# A nanobody on the helical face of a *Ruminococcus* minor capsid protein

The target is a minor capsid protein from *Ruminococcus*, possibly only one domain of it, and the binder is a nanobody. Structures and binding effects alike were computed, and nothing here was measured at the bench. Residues are numbered sequentially along each chain, not by an antibody scheme.

Target sequence: MTIHGELVIHTGKCSEKALEKAQKYLDQEVIRTCAPYVPLDTGTLERSGKMSSDIGSGTVTWNTPYAKKQYYEGSSKGLRGARWFDRAKADHAEDWQDGVAKILGGEDGSNH

Starting nanobody: EVQLVESGGGLVQAGGSLRLSCVASGIDLDDYLKAWYRQPPGNERDWVATIFDEFTNYADSVKGRFTVSRDNAKNTLYLQMNSLEPEDTATYYCWDFFSNIWGQGTLVTVSS

Predicted structure:
Amino acid sequence: MTIHGELVIHTGKCSEKALEKAQKYLDQEVIRTCAPYVPLDTGTLERSGKMSSDIGSGTVTWNTPYAKKQYYEGSSKGLRGARWFDRAKADHAEDWQDGVAKILGGEDGSNH
Amino acid sequence: EVQLVESGGGLVQAGGSLRLSCVASGIDLDDYLKAWYRQPPGNERDWVATIFDEFTNYADSVKGRFTVSRDNAKNTLYLQMNSLEPEDTATYYCWDFFSNIWGQGTLVTVSS
């Protein structure tokens, strides 16, 4: 199961170094905030988010034989269950955007 | 091989302060997301703060009272907790993205 979240940046205000740092942050934060939503049996699916993703690429991957089935058809147990990225995004997207804006905005990062 | 050891917890009266430490071994602190979490008695583990490079974020319930910092020379992450309230009572954990390891926790009890 793979998601894409590349940063889309308008020209002129951000250094390439700041963009790279912000993308590394975003990829890690998405993995961290998704972890409580991922179905937990042996922990292999949850751990695959970190193990299968290339931090800074804008791509997060959960890679097990049944990841797609669990994403679309998985059973709920508390917060854990199907569509873990969609649910984590619904709960955390504003926080993700604010964190990225701090990194990109530097001294003028009052609003994004 | 990789370990996170929290310390600095204890009993403190409301309005007091504590500084927690998280000593990391076998990992570098650079360019990877670090976090503090807490687990109140009988409740689920809650996010408290993140630090990525020089950038920090906090849960709304602790903004203005808690500060995360780090000392790379000592490979140590800190959580400065001020103006403590009884609802801050919890076991506090540090977490590291790279290792995906949690420490054993340090108990903070805030009495009224």
């Amino acid at each position: 199961m793979t998601i894409h979240g590349e940063l889309v940046i308008h020209t002129g205000k951000c250094s390439e170094k700041a963009l790279e740092k912000a993308q590394k942050y975003l990829d890690q934060e998405v993995i961290r905030t998704c972890a409580p939503y991922v179905p937990l049996d042996t922990g292999t699916l949850e751990r695959s988010g970190k193990m299968s993703s290339d931090i800074g690429s804008g791509t997060v991957t959960w890679n097990t034989p049944y990841a797609k089935k669990q994403y679309y058809e998985g059973s709920s147990k508390g917060l854990r269950g199907a569509r873990w990225f969609d649910r984590a995004k619904a709960d955390h997207a504003e926080d993700w955007q604010d964190g990225v804006a701090k990194i990109l905005g530097g001294e003028d990062g009052s609003n994004h | 091989e990789v370990q996170l050891v929290e310390s600095g917890g204890g009993l403190v009266q409301a309005g007091g302060s504590l500084r927690l430490s998280c000593v990391a071994s076998g990992i570098d602190l650079d360019d990877y997301l670090k976090a503090w979490y807490r687990q109140p008695p009988g409740n689920e583990r809650d996010w408290v703060a993140t630090i990525f490079d020089e950038f920090t974020n906090y849960a709304d319930s602790v903004k203005g009272r808690f500060t995360v910092s780090r000392d790379n020379a000592k490979n140590t992450l800190y959580l400065q907790m001020n103006s403590l309230e009884p609802e801050d009572t919890a076991t506090y954990y540090c977490w590291d993205f790279f290792s995906n390891i949690w420490g054993q926790g340090t108990l903070v009890t805030v009495s009224s």

The starting design sat on a largely helical, strongly basic surface of the target. Its CDR1 lay along the helix carrying Tyr25, Gln28 and Arg32, with Leu33 against that surface. In CDR2, Phe52 lay against Lys21, Lys24, Tyr25 and Ile103, Asp53 made a salt bridge with Lys21, and Phe55 covered Lys102 and Ile103. In CDR3, Phe97 filled a patch formed by Gln28, Ile31, Lys50 and Ile55. The framework residues Tyr37 and Trp47 both touched the target's Arg32.

Each mutant below is compared with the incumbent, the best design up to that point.

## F98G

This CDR3 change left predicted affinity about where it was, and the incumbent stayed. Phe98 had met the target through a backbone hydrogen bond to Lys50, and Gly98 kept it. The aromatic side chain had no listed contact of its own, which probably explains why its removal cost so little. Small shifts elsewhere, such as Leu33 losing Glu29, had no clear net effect.

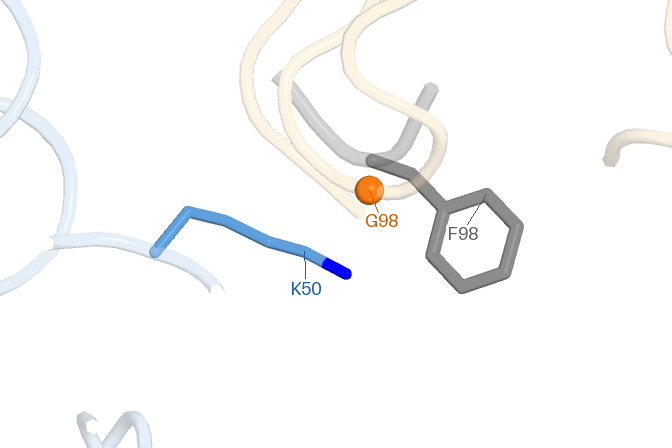
Close-up of F98G beside the target's Lys50, with the old side chain in gray, the new one in orange and the target residue in blue. Only one of the repeated predictions is pictured each time, with dashes for its possible hydrogen bonds; only those that persist from model to model count as bonds in the text.

## F55I

The mutant was predicted to bind worse than the incumbent, so Phe55 was kept. This CDR2 residue rested on the target's Lys102 and Ile103, and Ile55 touched the same two residues. The contact list therefore doesn't explain the drop. One possibility is that isoleucine, smaller and without an aromatic ring, covers the pair less well.

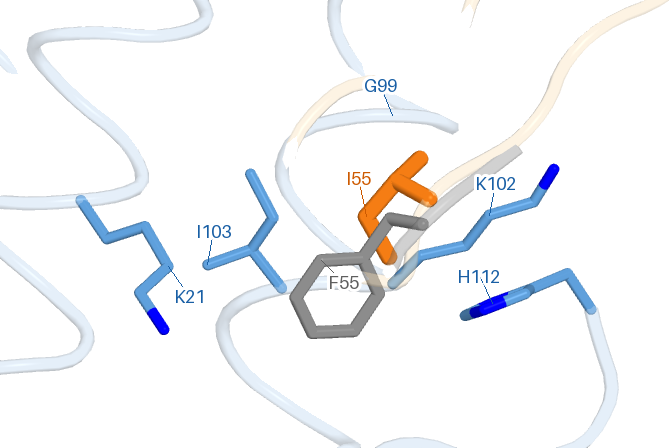
Close-up of F55I, with the target's Lys102 and Ile103 among the residues drawn.

## L33F

Predicted affinity rose, and this CDR1 change was carried forward. Leu33 had packed against Tyr25, Gln28, Glu29 and Arg32 of the target, with a backbone hydrogen bond to Gln28. Phe33 kept that bond and all the packing except Arg32. Around it, the binder's Asp31 gained a salt bridge with Lys24 and Tyr32 reached Ile55, while Tyr37 lost its hydrogen bond to Arg32. The larger aromatic side chain probably suits this surface, though the neighbors' shifts may have contributed too.

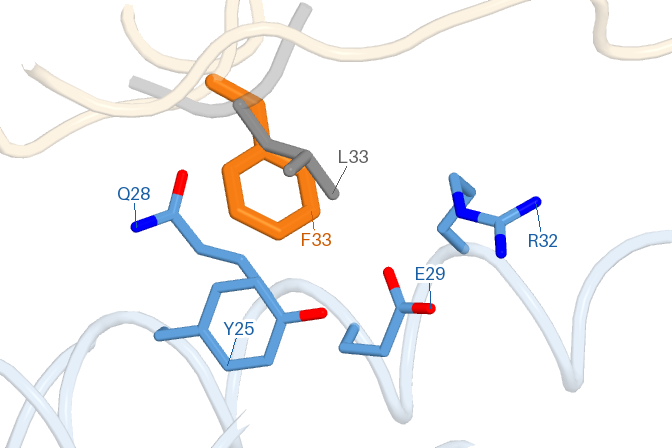
Close-up of L33F with the target's Tyr25, Gln28, Glu29 and Arg32.

## F33T

The mutant scored below the incumbent, and Phe33 stayed. Thr33 kept the backbone hydrogen bond to the target's Gln28 and added one from its side chain, but the packing on Tyr25, Gln28 and Glu29 was gone. A salt bridge between the binder's Glu44 and the target's Arg80 also disappeared. The likeliest reading is that one more polar contact did not repay the lost bulk.

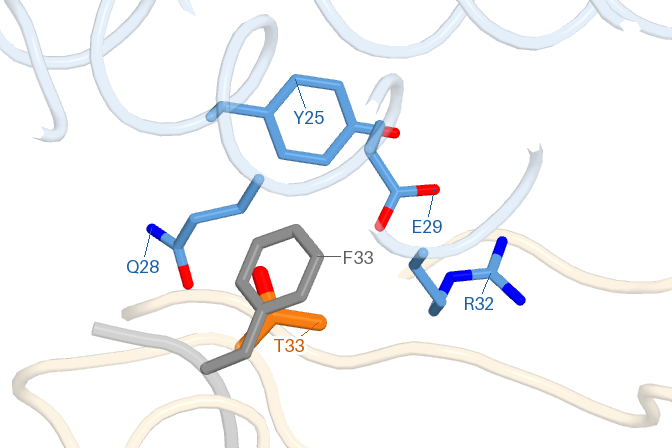
Close-up of F33T with the target's Tyr25, Gln28, Glu29 and Arg32.

## E54K

Predicted affinity fell far below the incumbent's, and the change was dropped. Glu54, in CDR2, had only a marginal contact with the target's Lys21. The model could not place the mutant confidently, so its contacts cannot be read. Charge offers a plausible reason: the change put a positive side chain near a lysine, where a negative one had been.

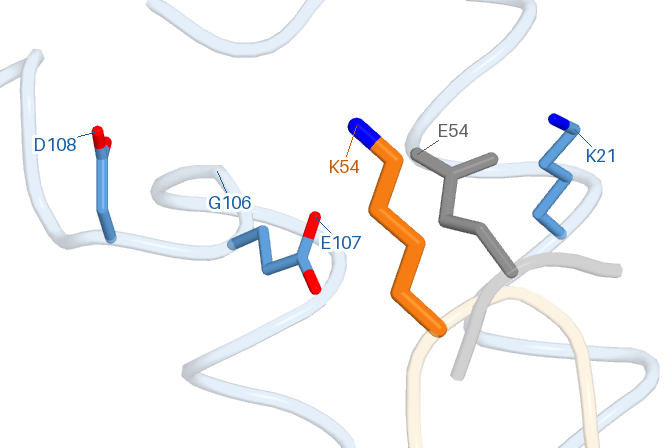
Close-up of E54K with the target's Lys21, Gly106, Glu107 and Asp108.

## F97E

This mutant was predicted to bind far worse, and the incumbent was retained. Phe97, in CDR3, lay against the target's Gln28, Ile31 and Ile55. With Glu97 the prediction gave no dependable arrangement to compare. A charged carboxylate is a poor match for a patch containing two isoleucines, which probably accounts for much of the loss.

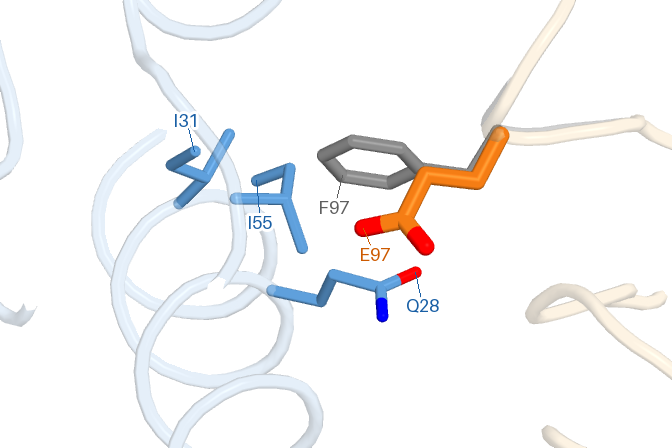
Close-up of F97E, laid onto the earlier design's pose, with the target's Gln28, Ile31 and Ile55.

## F97I

Again the mutant scored far below the incumbent, which kept Phe97. Unlike glutamate, isoleucine is greasy, and it still touched the target's Gln28 and Ile31. It no longer reached Ile55, and the binder's Asp53 lost its packing on Lys21. Hydrophobic character alone was evidently not enough in the model; the smaller side chain probably leaves part of the patch uncovered.

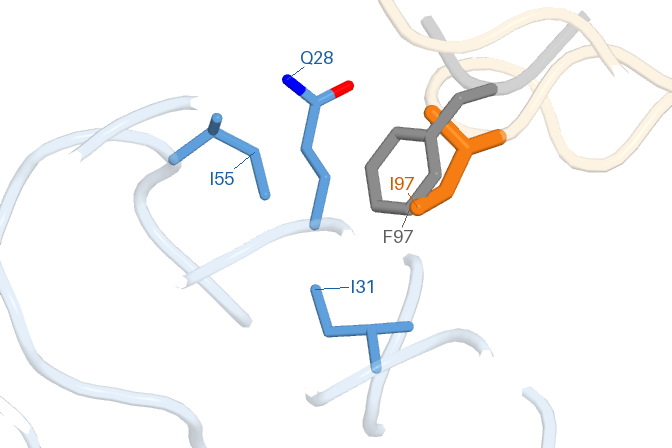
Close-up of F97I with the target's Gln28, Ile31 and Ile55.

## F52I

Predicted affinity dropped a long way, and the change was not kept. In the incumbent, the CDR2 residue Phe52 packed on the target's Lys21, Tyr25 and Ile103, a mixture of aliphatic and aromatic surface. The mutant had no reliably predicted pose, so no individual lost contact can be blamed. Loss of the aromatic ring and its bulk is a reasonable suspect.

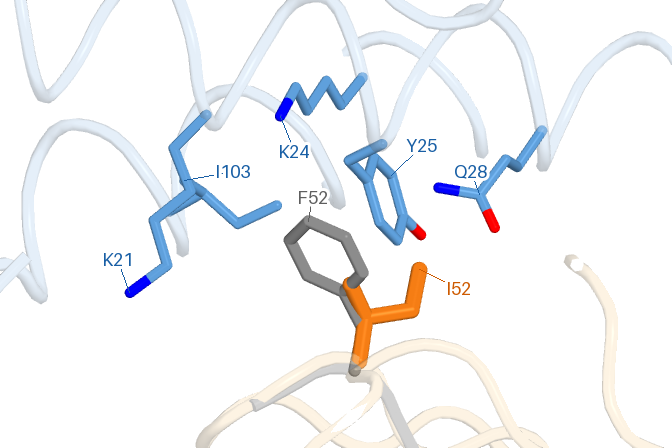
Close-up of F52I, laid onto the earlier design's pose, with the target's Lys21, Lys24, Tyr25, Gln28 and Ile103.

## F97Y

The mutant was predicted to bind far worse than the incumbent, and Phe97 remained. Tyrosine keeps the ring that isoleucine lacked and adds a hydroxyl. No trustworthy pose emerged, so the contacts are silent on the cause. The added polar group may be unwelcome where Phe97 had met the target's Gln28, Ile31 and Ile55.

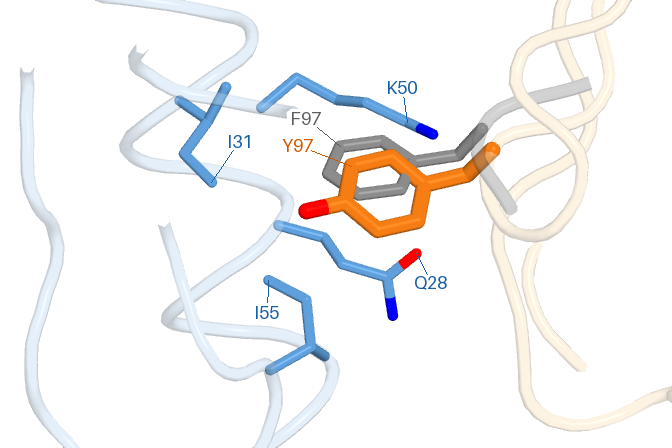
Close-up of F97Y with the target's Gln28, Ile31, Lys50 and Ile55.

## F52Y

Here too predicted affinity fell heavily, and the incumbent was unchanged. Phe52 had covered the target's Lys21, Tyr25 and Ile103; Tyr52 differs from it only by a hydroxyl, yet the model lost confidence in the complex. That suggests the site has little tolerance for the extra polar group, although without a clear pose this is a tentative reading.

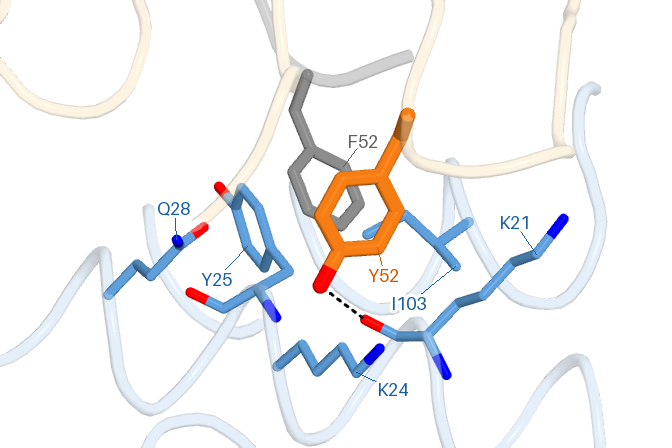
Close-up of F52Y with the target's Lys21, Lys24, Tyr25, Gln28 and Ile103.

## D53N

This change scored far below the incumbent and was set aside. Asp53, in CDR2, both packed on the target's Lys21 and formed a salt bridge with it. Asparagine is similar in size but carries no charge, so it cannot form that salt bridge. The loss is the probable cause, though the mutant's own pose was too uncertain to show what replaced it.

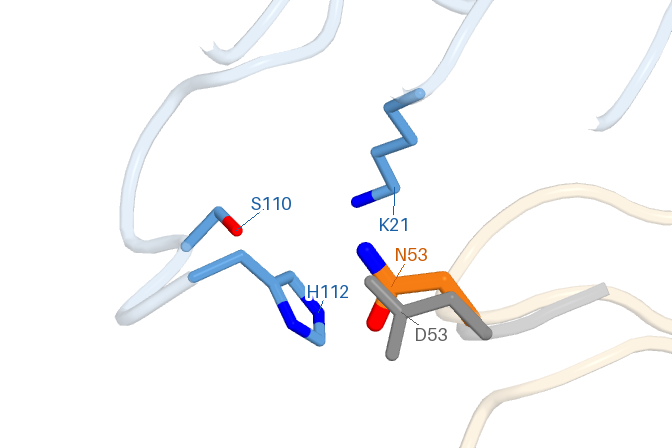
Close-up of D53N, laid onto the earlier design's pose, with the target's Lys21, Ser110 and His112.

## F33W

The mutant was predicted to bind far worse, leaving Phe33 in place. Phe33 packed on the target's Tyr25, Gln28 and Glu29 and made its backbone hydrogen bond to Gln28. With Trp33 the model reached no firm placement. Tryptophan is aromatic but larger, so the site may not have room for it; the prediction cannot confirm that.

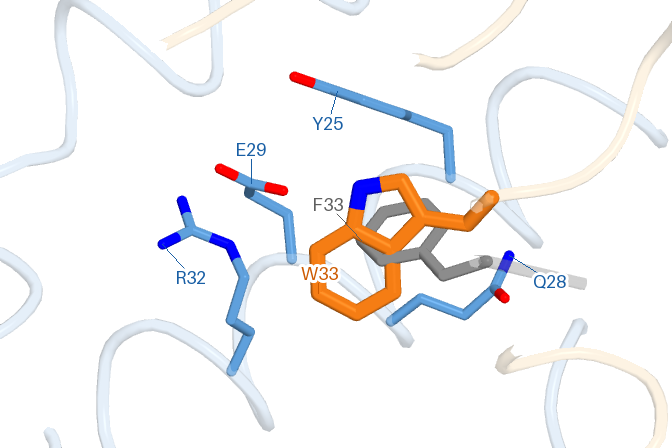
Close-up of F33W with the target's Tyr25, Gln28, Glu29 and Arg32.

## N100Y

Predicted affinity rose above the incumbent's, and the mutant took its place. In CDR3, Asn100 had touched only the target's Lys50. Tyr100 packed on Ile31, Glu46, Arg47 and Lys50, and its side chain made a hydrogen bond to Glu46. The gain plausibly comes from a large side chain that covers more of the surface and still offers a polar group.

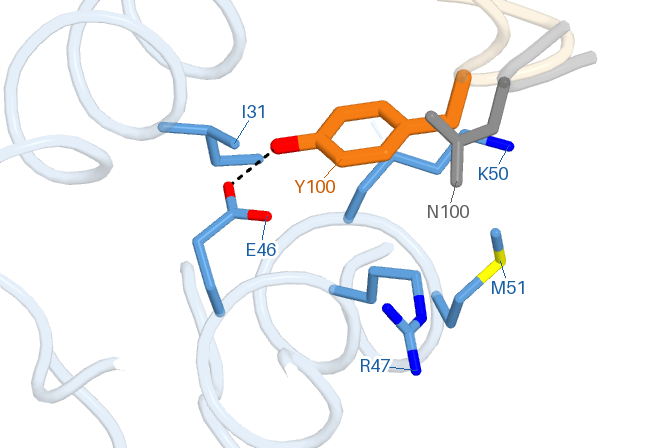
Close-up of N100Y with the target's Ile31, Glu46, Arg47, Lys50 and Met51.

## Y100F

The mutant fell far short of the new incumbent, and Tyr100 was kept. Removing the hydroxyl eliminated the hydrogen bond to the target's Glu46. Phe100 still packed on Arg47 and Lys50 but no longer on Ile31 or Glu46. The ring by itself was therefore not sufficient in the model, and the hydroxyl probably matters here.

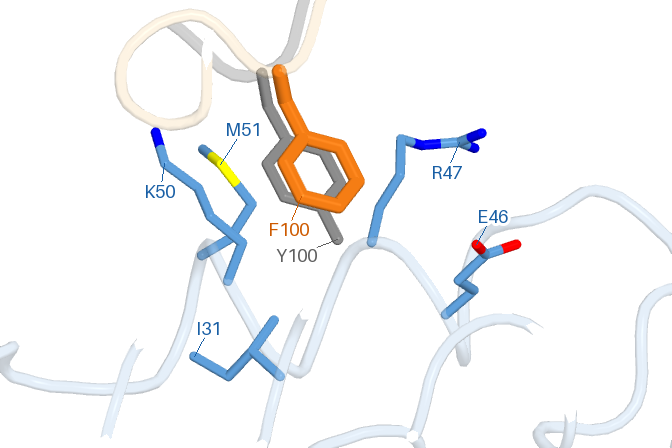
Close-up of Y100F with the target's Ile31, Glu46, Arg47, Lys50 and Met51.

## Y100A

A large fall in predicted affinity followed, and the incumbent stood. Ala100 gave up every contact Tyr100 had made and only grazed the target's Met51. Elsewhere, the binder's Phe33 lost its packing on Arg32 and Phe98 its backbone hydrogen bond to Lys50. Alanine is probably too small to cover this surface, and it has no polar group for Glu46.

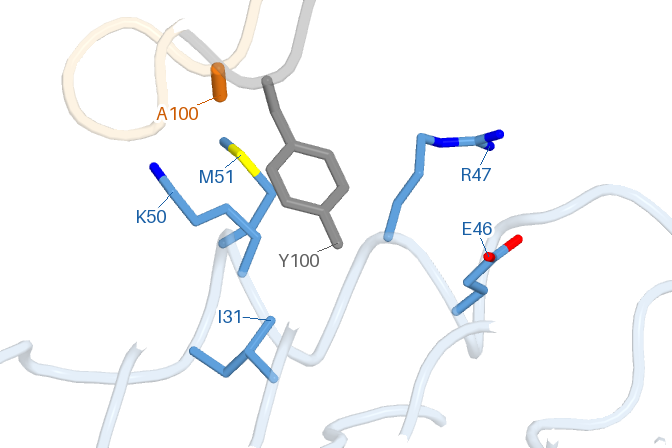
Close-up of Y100A with the target's Ile31, Glu46, Arg47, Lys50 and Met51.

## Y100R

This mutant, too, was predicted to bind far worse, so Tyr100 remained. Arginine is long and could in principle pair with the target's Glu46, but it would also sit near Arg47 and Lys50. Repulsion from those two positive charges may outweigh any attraction. The pose was not confident enough to test the idea.

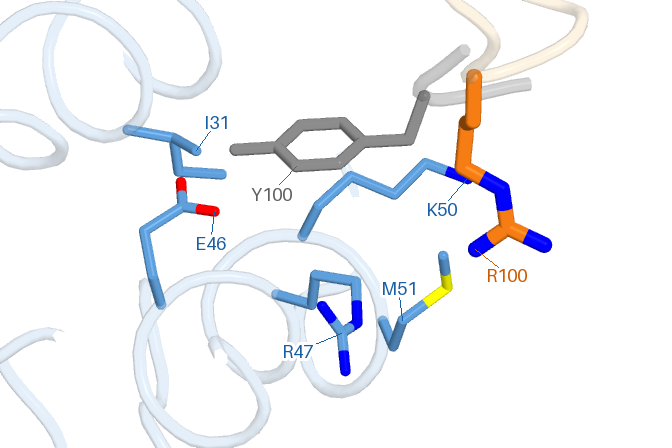
Close-up of Y100R, laid onto the earlier design's pose, with the target's Ile31, Glu46, Arg47, Lys50 and Met51.

## F33W, now beside Tyr100

Retried in the new background, tryptophan again scored far below the incumbent and was not adopted. Phe33 now packed on the target's Arg32 as well as Tyr25, Gln28 and Glu29. As before, Trp33 yielded no settled pose. The improved CDR3 did not rescue the change, which is consistent with a size limit at position 33.

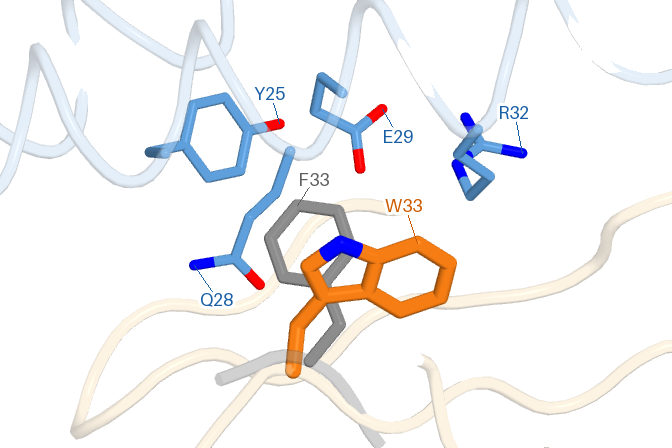
Close-up of F33W in the Tyr100 background, with the target's Tyr25, Gln28, Glu29 and Arg32.

## Y100K

Predicted affinity was far lower than the incumbent's, and the change was rejected. Lysine, like arginine, places a positive charge where Tyr100 had contacted the target's Ile31, Glu46, Arg47 and Lys50. It also left the model without a confident complex. The same charge clash with Arg47 and Lys50 is a plausible explanation, no better proven here.

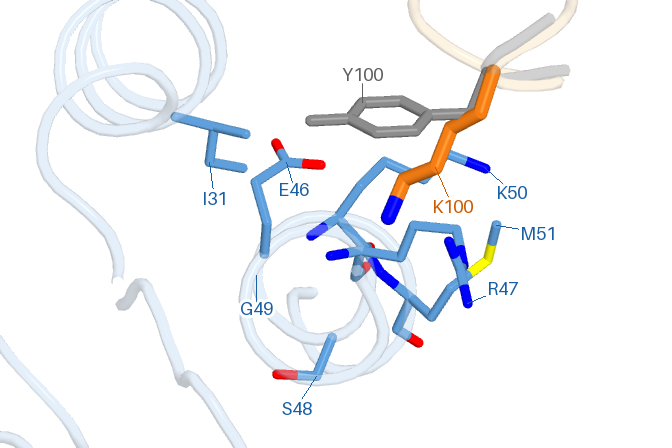
Close-up of Y100K, laid onto the earlier design's pose, with the target's Ile31, Glu46, Arg47, Ser48, Gly49, Lys50 and Met51.

## Y32V

The mutant was predicted to bind far worse, and Tyr32 was retained. This CDR1 residue packed on the target's Ile55, whereas Val32 made no lasting contact. Next to it, Asp31 lost its salt bridge with Lys24 and its backbone hydrogen bond to Gln28. New contacts to Arg32 and Lys102 did not compensate. The smaller side chain probably cannot reach Ile55, and the disturbance of Asp31 may matter as much.

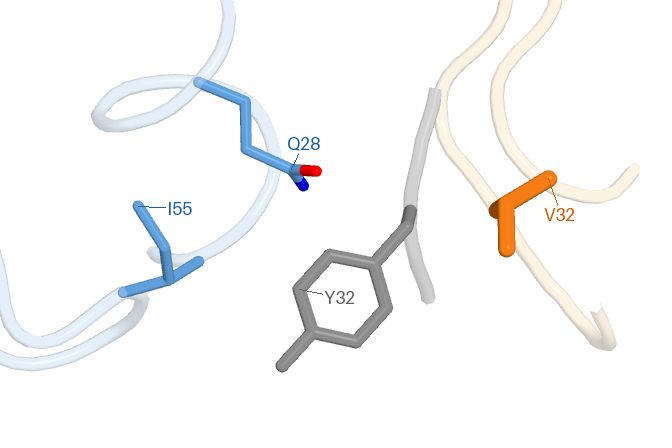
Close-up of Y32V with the target's Gln28 and Ile55.

## The final design

The best design was the incumbent carrying L33F/N100Y, predicted to bind far better than the starting nanobody. Its predicted interface was confident.

Final nanobody: EVQLVESGGGLVQAGGSLRLSCVASGIDLDDYFKAWYRQPPGNERDWVATIFDEFTNYADSVKGRFTVSRDNAKNTLYLQMNSLEPEDTATYYCWDFFSYIWGQGTLVTVSS

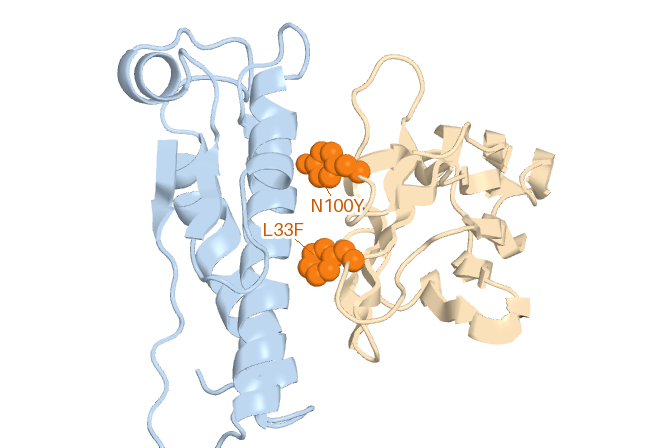
The whole final complex, with the target in pale blue, the binder in pale orange and the side chains that differ from the start as orange spheres.

## What this target wants from a binder

The predictions favor aromatic side chains spread over a basic, helical surface, with acidic groups placed to meet its lysines. Position 33 favors phenylalanine over the tested alternatives: leucine and threonine scored lower, and tryptophan much lower in both backgrounds. Positions 52 and 97 look stricter still. Each favors phenylalanine, and neither isoleucine nor tyrosine was an acceptable substitute; glutamate also failed at 97. Phenylalanine is preferred at 55 too, although isoleucine there cost less.

Position 100 favors tyrosine, which combines broad packing with a hydrogen bond to the target's Glu46. Asparagine scored lower, and phenylalanine, alanine, arginine and lysine all scored far lower. Tyrosine is also favored at 32, where valine was the only alternative tried.

For charge, the predictions favor keeping aspartate at 53, opposite the target's Lys21, and avoiding lysine at 54. Asp31 appears useful through its salt bridge with Lys24, but it was never changed directly. Position 98 is more permissive: its contact comes from the backbone, and glycine scored about the same as phenylalanine in the starting background.

What to avoid, then, is added positive charge near Lys21, Arg47 and Lys50, and small or polar replacements for the phenylalanines at 33, 52 and 97. Many of the failed mutants had no confident pose, so these preferences are firmer than the explanations offered for them.